Side-chain replacements in a nanobody designed against a winged helix-turn-helix domain

The target is a winged helix-turn-helix domain-containing protein from an Omnitrophica bacterium, and the sequence used here may be only one domain of it. The site is a largely helical surface formed by residues near the N-terminus and by a later helix with its adjoining loop. All structures and binding outcomes described here come from computation, and none has been measured.

Target sequence: MITITEIGITAGEIWHYLDDHGSATLEQLAKKTGKSRELLLMSLGWLAREGHIMLDSAEAGYKAALSGR

Starting nanobody: QVQLVESGGGLVQAGGSLRLSCAVSGRTSSLAVMGWFRQAPGKEREFVAGIDTSGGSTYVADSAKGRFTISRDNAKNSVYLQMDSLKPEDTALYYCAASDGFVAFFIGKPDFGPYWGQGTQVTVSS

Co-folded model of the target and the binder:
């Protein structure tokens, strides 16, 4: 079961990956983190809602990048 | 604002234990999460453990699971990290952190996130 805490931990991991790599697709994040698609999407959503990332449509689903540095 | 004071760091042999303490004071009523990050030389600061201020739910990074235990004194806004079975790779500067923003806590950036302590050094020798 996905918990709010797992969402928080995963959100931090996503943010730091983007800081290191500029952008990432959902597939790249899944490969790097080993986390389920569902957990990644929840964490991406929270990151976007708080204004930390921008999400864009890509052929493989979602692509994320930091929104302002 | 919020002030954080860490203690309990030091030099310890591999397999040993340390207990870190963090006293949290100031305007603490809005804090949602408190916990610990660490930063080894040449690496990014990373999440170690966290605890909710309301429900007491605890969270531990995979690298520390089963070895580290976070706890909180509800009356004192103090947070503790019991570190057991220490390994040389646990060597780092350990920071106490507290935040009123949930995702911002886990990001660990000053502009969005936690108040930080000064850090306490933990060195684990083989």
């Amino acid at each position: 079961m996905i918990t709010i805490t797992e969402i928080g931990i995963t959100a931090g991991e996503i943010w730091h990956y983007l800081d290191d790599h500029g952008s990432a697709t959902l597939e790249q994040l899944a490969k790097k983190t080993g986390k389920s698609r569902e957990l990644l999407l929840m964490s991406l959503g929270w990151l976007a809602r708080e204004g930390h990332i921008m999400l864009d449509s890509a052929e493989a689903g979602y692509k994320a990048a930091l929104s302002g540095r | 604002q919020v002030q954080l004071v860490e203690s309990g760091g030091g030099l310890v042999q591999a397999g040993g234990s340390l207990r870190l303490s963090c006293a949290v004071s100031g305007r603490t009523s809005s804090l949602a999460v408190m916990g610990w990050f660490r930063q080894a030389p040449g690496k990014e600061r990373e999440f170690v453990a966290g605890i909710d201020t309301s429900g007491g739910s605890t969270y531990v990074a995979d690298s520390a699971k089963g070895r580290f235990t976070i706890s909180r004194d509800n009356a004192k806004n103090s947070v503790y990290l019991q570190m057991d079975s220490l390994k040389p790779e646990d060597t780092a500067l350990y920071y106490c952190a507290a935040s009123d923003g949930f995702v911002a806590f886990f990001i660990g950036k000053p502009d969005f996130g936690p108040y930080w302590g000064q850090g306490t050094q933990v060195t684990v020798s083989s």

Numbering runs sequentially along each chain, without an antibody numbering scheme. In the starting model, most contacts come from the nanobody's third binding loop, CDR3. Its Phe102, Val103 and Phe106 cover a mostly nonpolar target surface that includes Ile4, Gly8, Ile9, Ala11, Trp46 and Leu47, while its Ile107, Lys109 and Phe112 lie around target Trp15 and His52. Framework Phe47 meets target Ile9, and Tyr59 in CDR2 meets target Thr5. Every replacement is made in the nanobody, and each trial is built on and compared with the best design so far.

Trial 1 combines F102I and I107E in CDR3 and scores far below the starting design. Phe102 had packed against target Ile4, Gly8 and Trp46, and Ile107 against Trp15 and His52. The variant has no reliable pose, so its contacts are unknown. Removing a ring and placing a charge beside aromatic residues could each be costly.

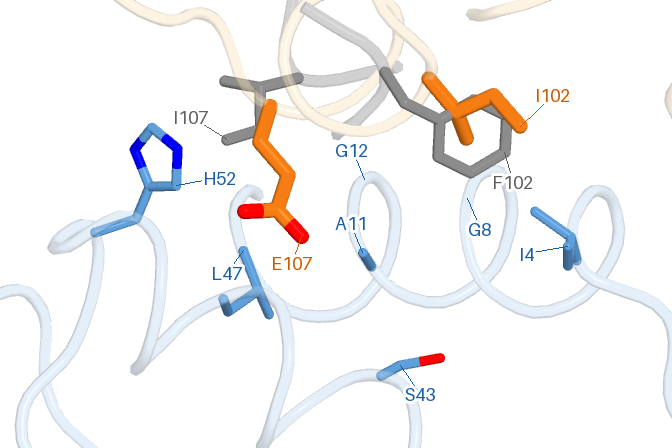
F102I and I107E laid onto the earlier pose near target Ile4, Gly8 and His52, with old side chains gray, new ones orange and target residues blue. The close-ups each come from a single predicted structure, whose polar contacts are dashed; only those that persist from model to model count as bonds in the text.

In trial 2, F106L with I107S is predicted to diminish binding greatly. Phe106 had covered target Gly8 and Ile9, and the model cannot place the variant with confidence. Both replacements shrink a hydrophobic side chain, which plausibly leaves too little surface to bury.

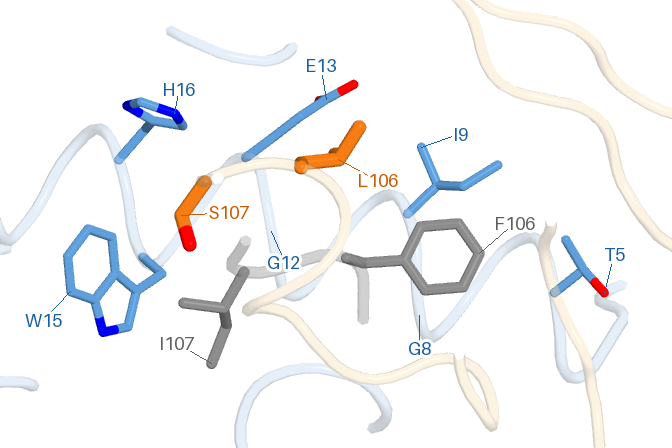
F106L and I107S with target Gly8, Ile9, Trp15 and His16.

Trial 3 makes the single CDR3 replacement F112L, which scores above the starting design. The phenylalanine lay against target His52, whereas the leucine rests on Trp15. A branched aliphatic side chain may fit the indole better than the ring fitted the histidine. Leu112 is carried forward.

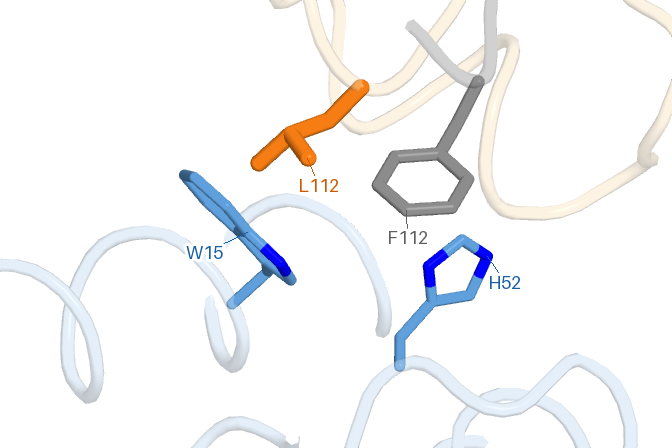
F112L beside target Trp15 and His52.

Y59S and V103T, tested together in trial 4, score far below the best design so far. Tyr59 had been touching target Ile4, and Val103 had sat among Ala11, Trp46, Leu47 and Glu50. No dependable pose emerges. Threonine keeps valine's shape but brings a hydroxyl into largely nonpolar surroundings, a possible penalty that cannot be separated from the effect of Y59S.

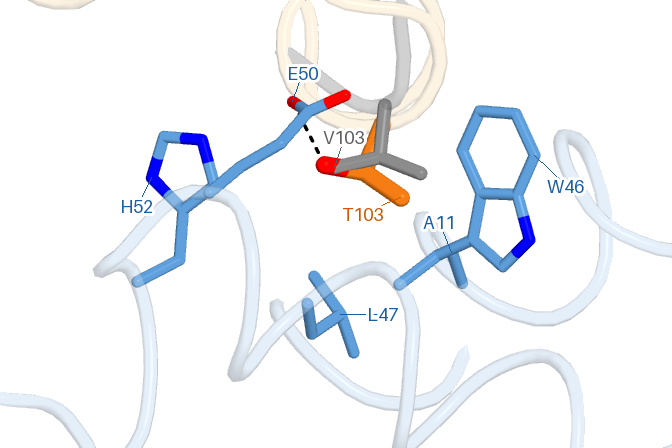
V103T among target Ala11, Trp46, Leu47 and Glu50.

Trial 5 pairs K109R with L112Y in CDR3 and is predicted to boost binding. Arg109 retains the lysine's packing on target Trp15 and His16 and adds a salt bridge to Asp19. Tyr112 retains the leucine's contact with Trp15 and also packs against and hydrogen-bonds to His52. Each thus adds a polar interaction without giving up packing, although their shares of the gain are unknown. Both are kept.

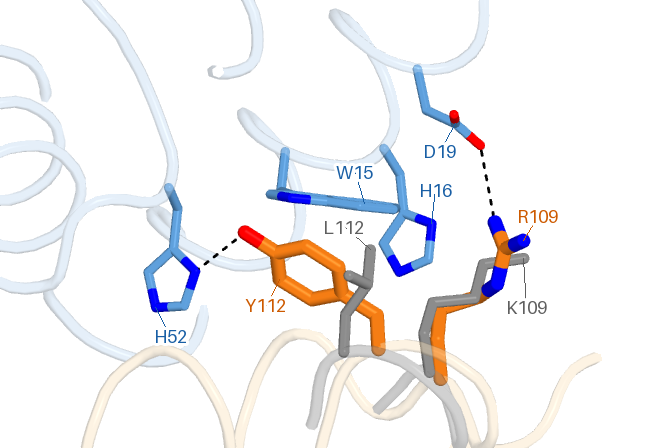
K109R and L112Y with target Trp15, His16, Asp19 and His52.

With R109K and G113Y, trial 6 scores far below the best design so far, and its pose is uncertain. The first replacement removes the arginine that paired with target Asp19. Gly113 had no consistent target contact, but a bulky residue there may disturb the shape of CDR3. Because earlier designs were placed on the target with Lys109, the reversion alone seems an incomplete explanation.

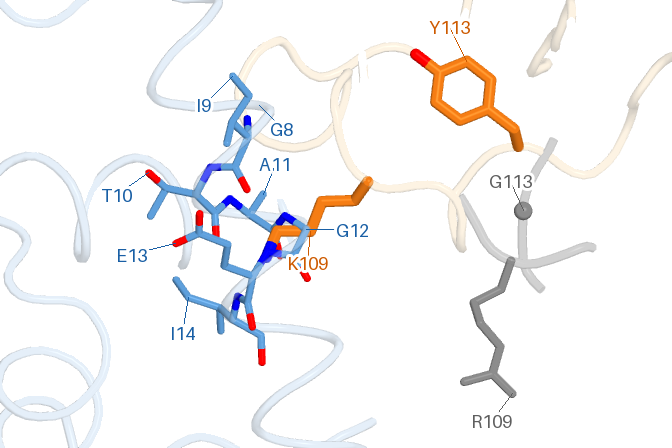
R109K and G113Y laid onto the earlier pose, with target residues Gly8 through Ile14.

Trial 7 introduces Y59G in CDR2 and G101K in CDR3, and the predicted boost in binding is large. Tyr59 had packed on target Ile4 and Thr5, whereas glycine only grazes Thr5 and Ile9. Its CDR2 neighbours now engage: nanobody Asp52 packs on Ile4, Ser57 hydrogen-bonds to Thr5, and Thr58 forms a backbone hydrogen bond with Thr5. Removing the ring may let this loop settle closer.

Lys101, meanwhile, packs against target Glu50, which the glycine only brushed. The charges are complementary, though no salt bridge is modelled. Either replacement could account for the gain, and both are carried forward.

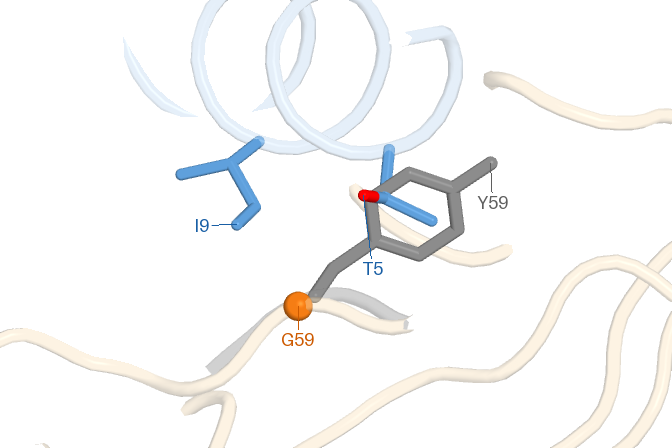
Y59G near target Thr5 and Ile9, with the old binder laid onto the new pose.

In trial 8, V103H with F106Y scores far below this new best design. His103 hydrogen-bonds to target His52 but loses valine's contacts with Ala11 and Leu47 and its backbone hydrogen bond to Glu50. Tyr106 still covers Gly8 and Ile9. Nanobody Lys101 and Phe102 also lose interactions with Glu50, and nanobody Asp62 approaches the like-charged target Glu13. The binder appears to shift, at a cost the new hydrogen bond does not repay.

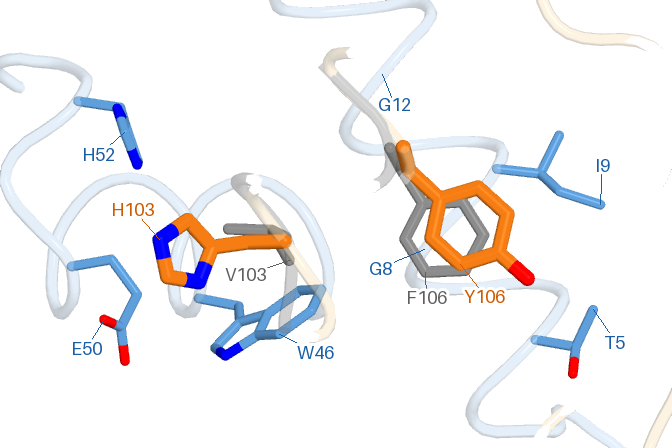
V103H and F106Y with target Gly8, Ile9, Trp46, Glu50 and His52.

Trial 9 tests S57R with F106T, a pair predicted to diminish binding sharply. Arg57 bonds to target Thr5 through the backbone in place of serine's hydrogen bond. Thr106 stays on Gly8 and Ile9 and gains a hydrogen bond to the Gly8 backbone. However, nanobody Asp52 and Phe102 both leave target Ile4, and Thr58 loses its bond to Thr5, suggesting a looser fit at this end of the site.

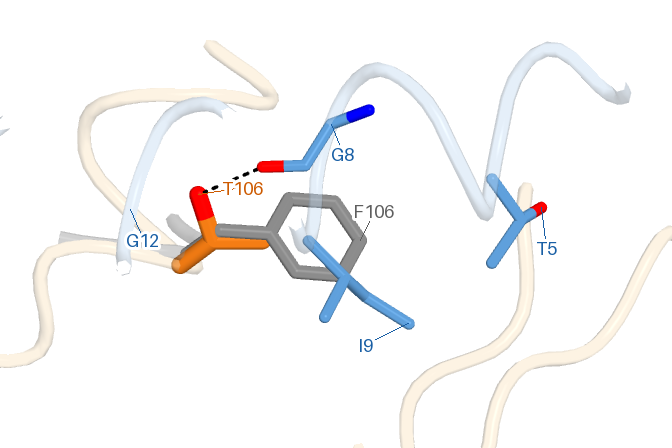
F106T beside target Thr5, Gly8, Ile9 and Gly12.

The CDR3 replacements V103P and A104F in trial 10 score far below the best design so far. Both original residues made backbone hydrogen bonds to target Glu50, and the variant cannot be positioned reliably. Proline has no amide hydrogen to donate and restricts the backbone, while phenylalanine needs much more room than alanine, so either could upset this segment.

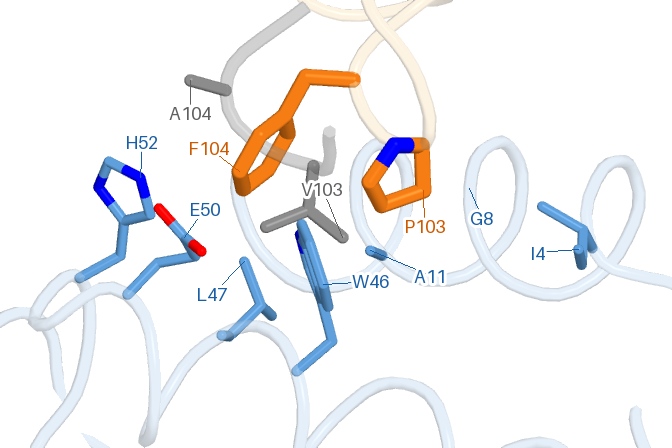
V103P and A104F near target Ala11, Trp46, Leu47 and Glu50.

Trial 11, I107Y with R109W, is predicted to diminish binding substantially and yields no trustworthy pose. Ile107 had fitted against target Trp15 and His52, and Arg109 had paired with Asp19. Tryptophan cannot form that salt bridge, and two added aromatic side chains may crowd Trp15.

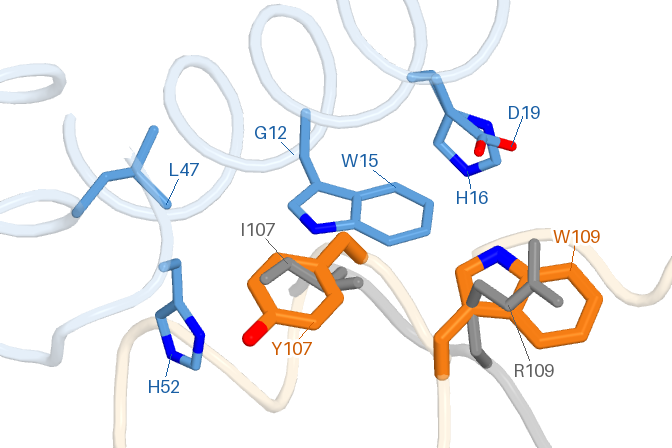
I107Y and R109W with target Trp15, His16, Asp19 and His52.

F102K is the only replacement in trial 12, and it scores far below the best design so far. Lysine keeps the contact with target Trp46 but loses Ile4, Gly8 and the backbone hydrogen bond to Glu50. Small gains by neighbouring residues do not compensate. A flexible, charged chain is probably a poor substitute for a ring spanning this nonpolar patch.

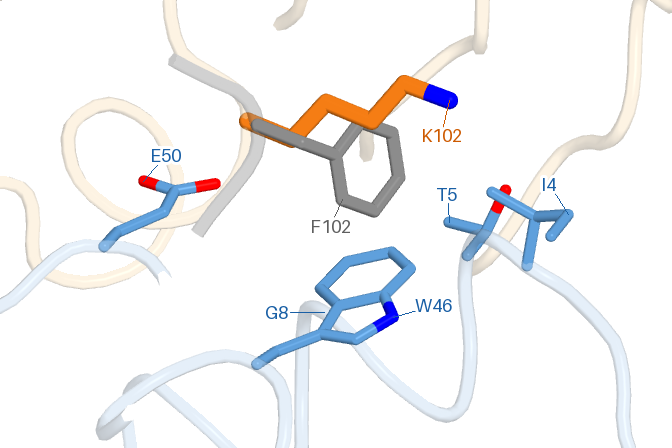
F102K with target Ile4, Gly8, Trp46 and Glu50.

In trial 13, D52Y in CDR2 and F106L together bring a large predicted drop in binding. Nanobody Asp52 had packed on target Ile4, and Phe106 on Gly8 and Ile9, but the new arrangement is unresolved. Tyrosine may be too large for the space. Leu106 has now appeared in two variants without a reliable pose, each time with another replacement.

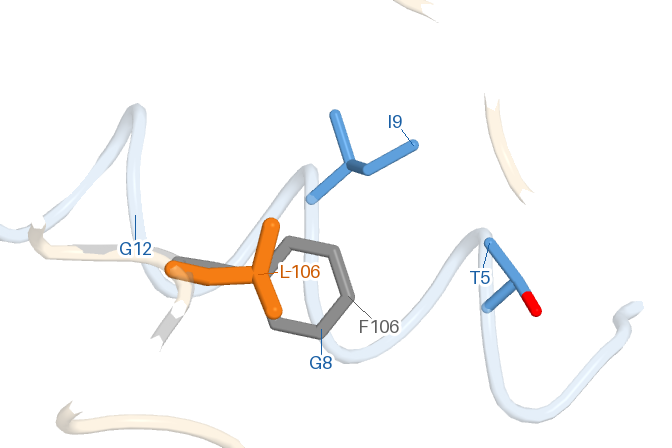
F106L near target Thr5, Gly8, Ile9 and Gly12.

Trial 14 combines F102A with Y112L and scores below the best design so far. Ala102 loses target Ile4 and Gly8 but keeps Trp46 and the backbone hydrogen bond to Glu50. Leu112 stays on Trp15 and gives up the packing and hydrogen bond with His52. The decline is milder than with F102K, perhaps because alanine preserves the backbone bond and introduces no charge.

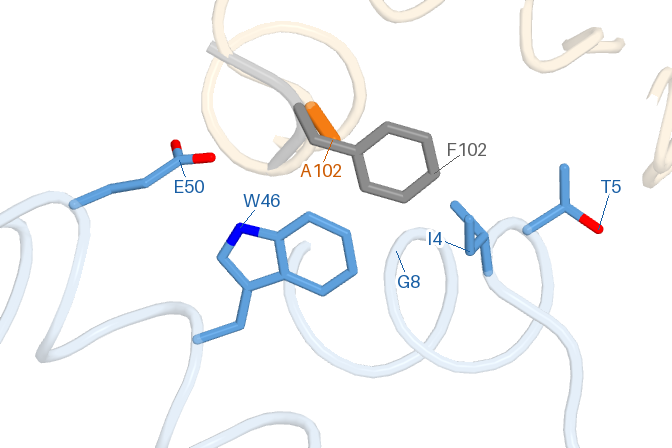
F102A with target Ile4, Gly8, Trp46 and Glu50.

Trial 15 makes F106M alone, and the design scores far below the best so far. Methionine contacts target Gly8 and Ile9 just as phenylalanine does, so these contacts do not explain the result, although nanobody Phe102 also slips off Ile4. Glycine leaves a flat patch on a helix, which a rigid ring may cover better than a flexible chain.

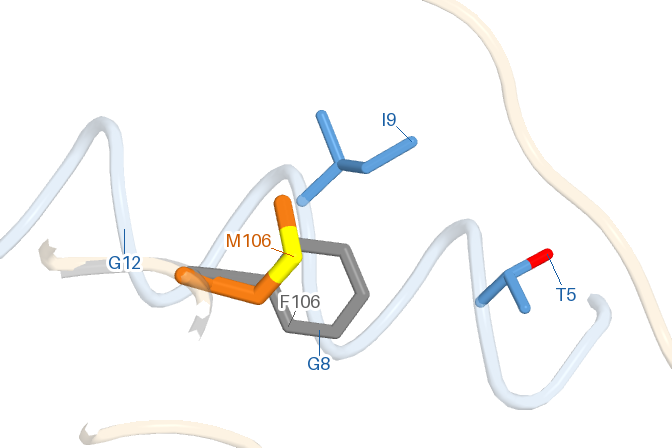
F106M beside target Gly8, Ile9 and Gly12.

D52L with I107L, in trial 16, is predicted to diminish binding greatly. Leu52 still touches target Ile4, and Leu107 still touches Trp15 and His52, but the backbone hydrogen bond from position 107 to His16 disappears. Nanobody Ser57 also loses its bond to Thr5, and Tyr112 leaves Trp15. Side-chain shape may therefore matter as much as hydrophobicity, though neither replacement is isolated.

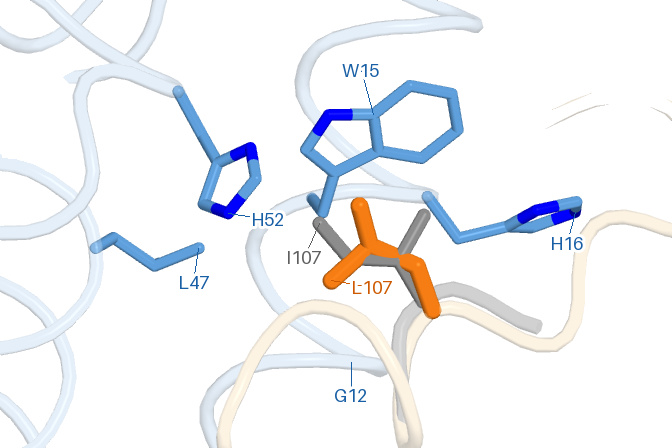
I107L with target Trp15, His16 and His52.

Trial 17 tests S57T in CDR2, which scores about level with the best design so far. Serine's hydrogen bond to target Thr5 gives way to packing on Thr3, Ile4 and Thr5, in what appears to be an even exchange. Ser57 is retained.

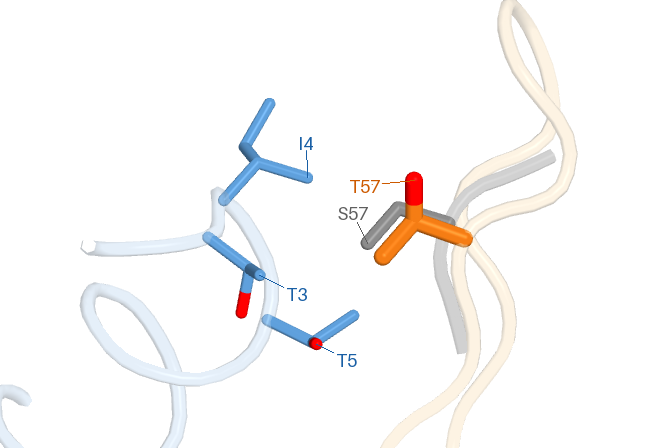
S57T beside target Thr3, Ile4 and Thr5.

In trial 18, V103I and F106I score far below the best design so far. Ile103 reaches target His52 but loses Ala11 and the backbone hydrogen bond to Glu50, while Ile106 moves from Gly8 toward Gly12 and keeps Ile9. As in trial 8, nanobody Lys101 leaves Glu50 and Asp62 nears target Glu13. Both variants enlarge residue 103, which may displace the loop, but both also alter residue 106.

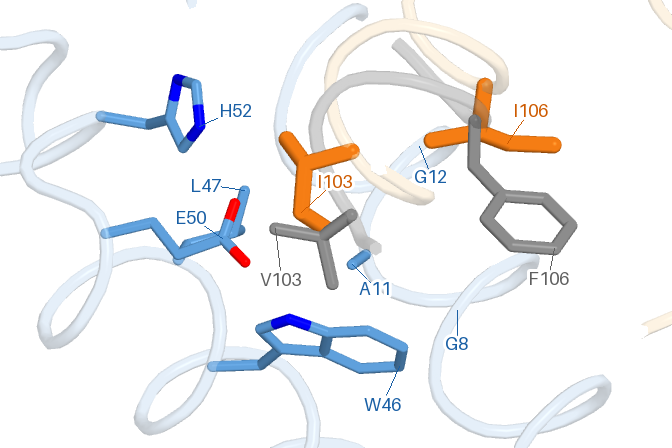
V103I and F106I with target Gly8, Ala11, Gly12, Glu50 and His52.

Trial 19 pairs T58Q with I107Y and is predicted to diminish binding by a wide margin. Gln58 makes only a glancing contact with target Thr5, without threonine's backbone hydrogen bond. Tyr107 keeps isoleucine's contacts and adds packing on Leu47 and a hydrogen bond to His52. Yet nanobody Lys101 and Phe102 lose their interactions with Glu50, and Phe102 leaves Gly8, so the local gains may come at the expense of the overall fit.

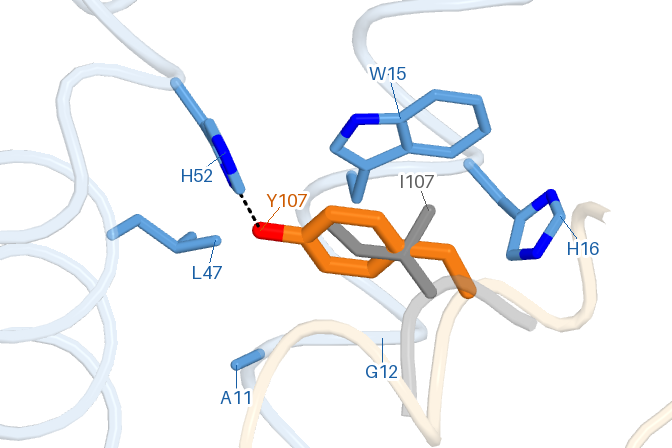
I107Y with target Trp15, His16, Leu47 and His52.

The best design overall is the one from trial 7, which differs from the start by Y59G, G101K, K109R and F112Y. It scores far above the starting nanobody, and its interface is predicted with confidence.

Final nanobody: QVQLVESGGGLVQAGGSLRLSCAVSGRTSSLAVMGWFRQAPGKEREFVAGIDTSGGSTGVADSAKGRFTISRDNAKNSVYLQMDSLKPEDTALYYCAASDKFVAFFIGRPDYGPYWGQGTQVTVSS

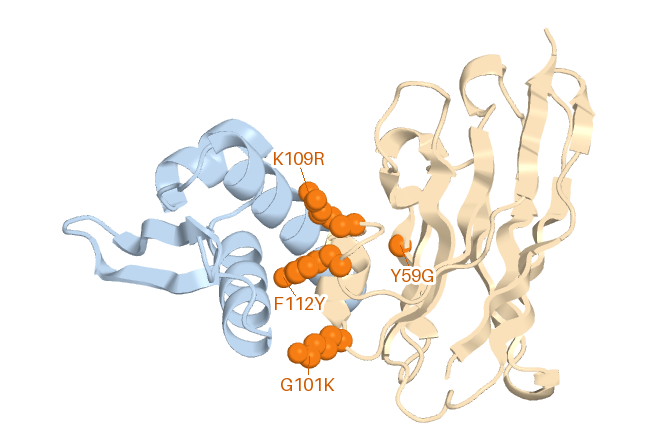
The whole final complex, with the target pale blue, the binder pale orange and side chains that differ from the start as orange spheres.

The predictions favor a binder with a closely fitted hydrophobic CDR3. They support phenylalanine at 102 over target Ile4, Gly8 and Trp46, and at 106 over Gly8 and Ile9, since single replacements at either position are very costly. Valine at 103, near target Ala11 and Leu47, and isoleucine at 107, against Trp15 and His52, also appear preferred, although both were only varied alongside other residues.

Around this core, the favored design has Arg109 paired with target Asp19, Tyr112 bonded to His52 and Lys101 against Glu50. In CDR2 it has glycine at 59 and a small hydroxyl-bearing residue at 57, with the loop close to target Ile4 and Thr5. The predictions argue against charge or extra bulk in the core, against losing the rings at 102 and 106, and against new contacts that come at the cost of backbone hydrogen bonds to target Thr5, His16 or Glu50.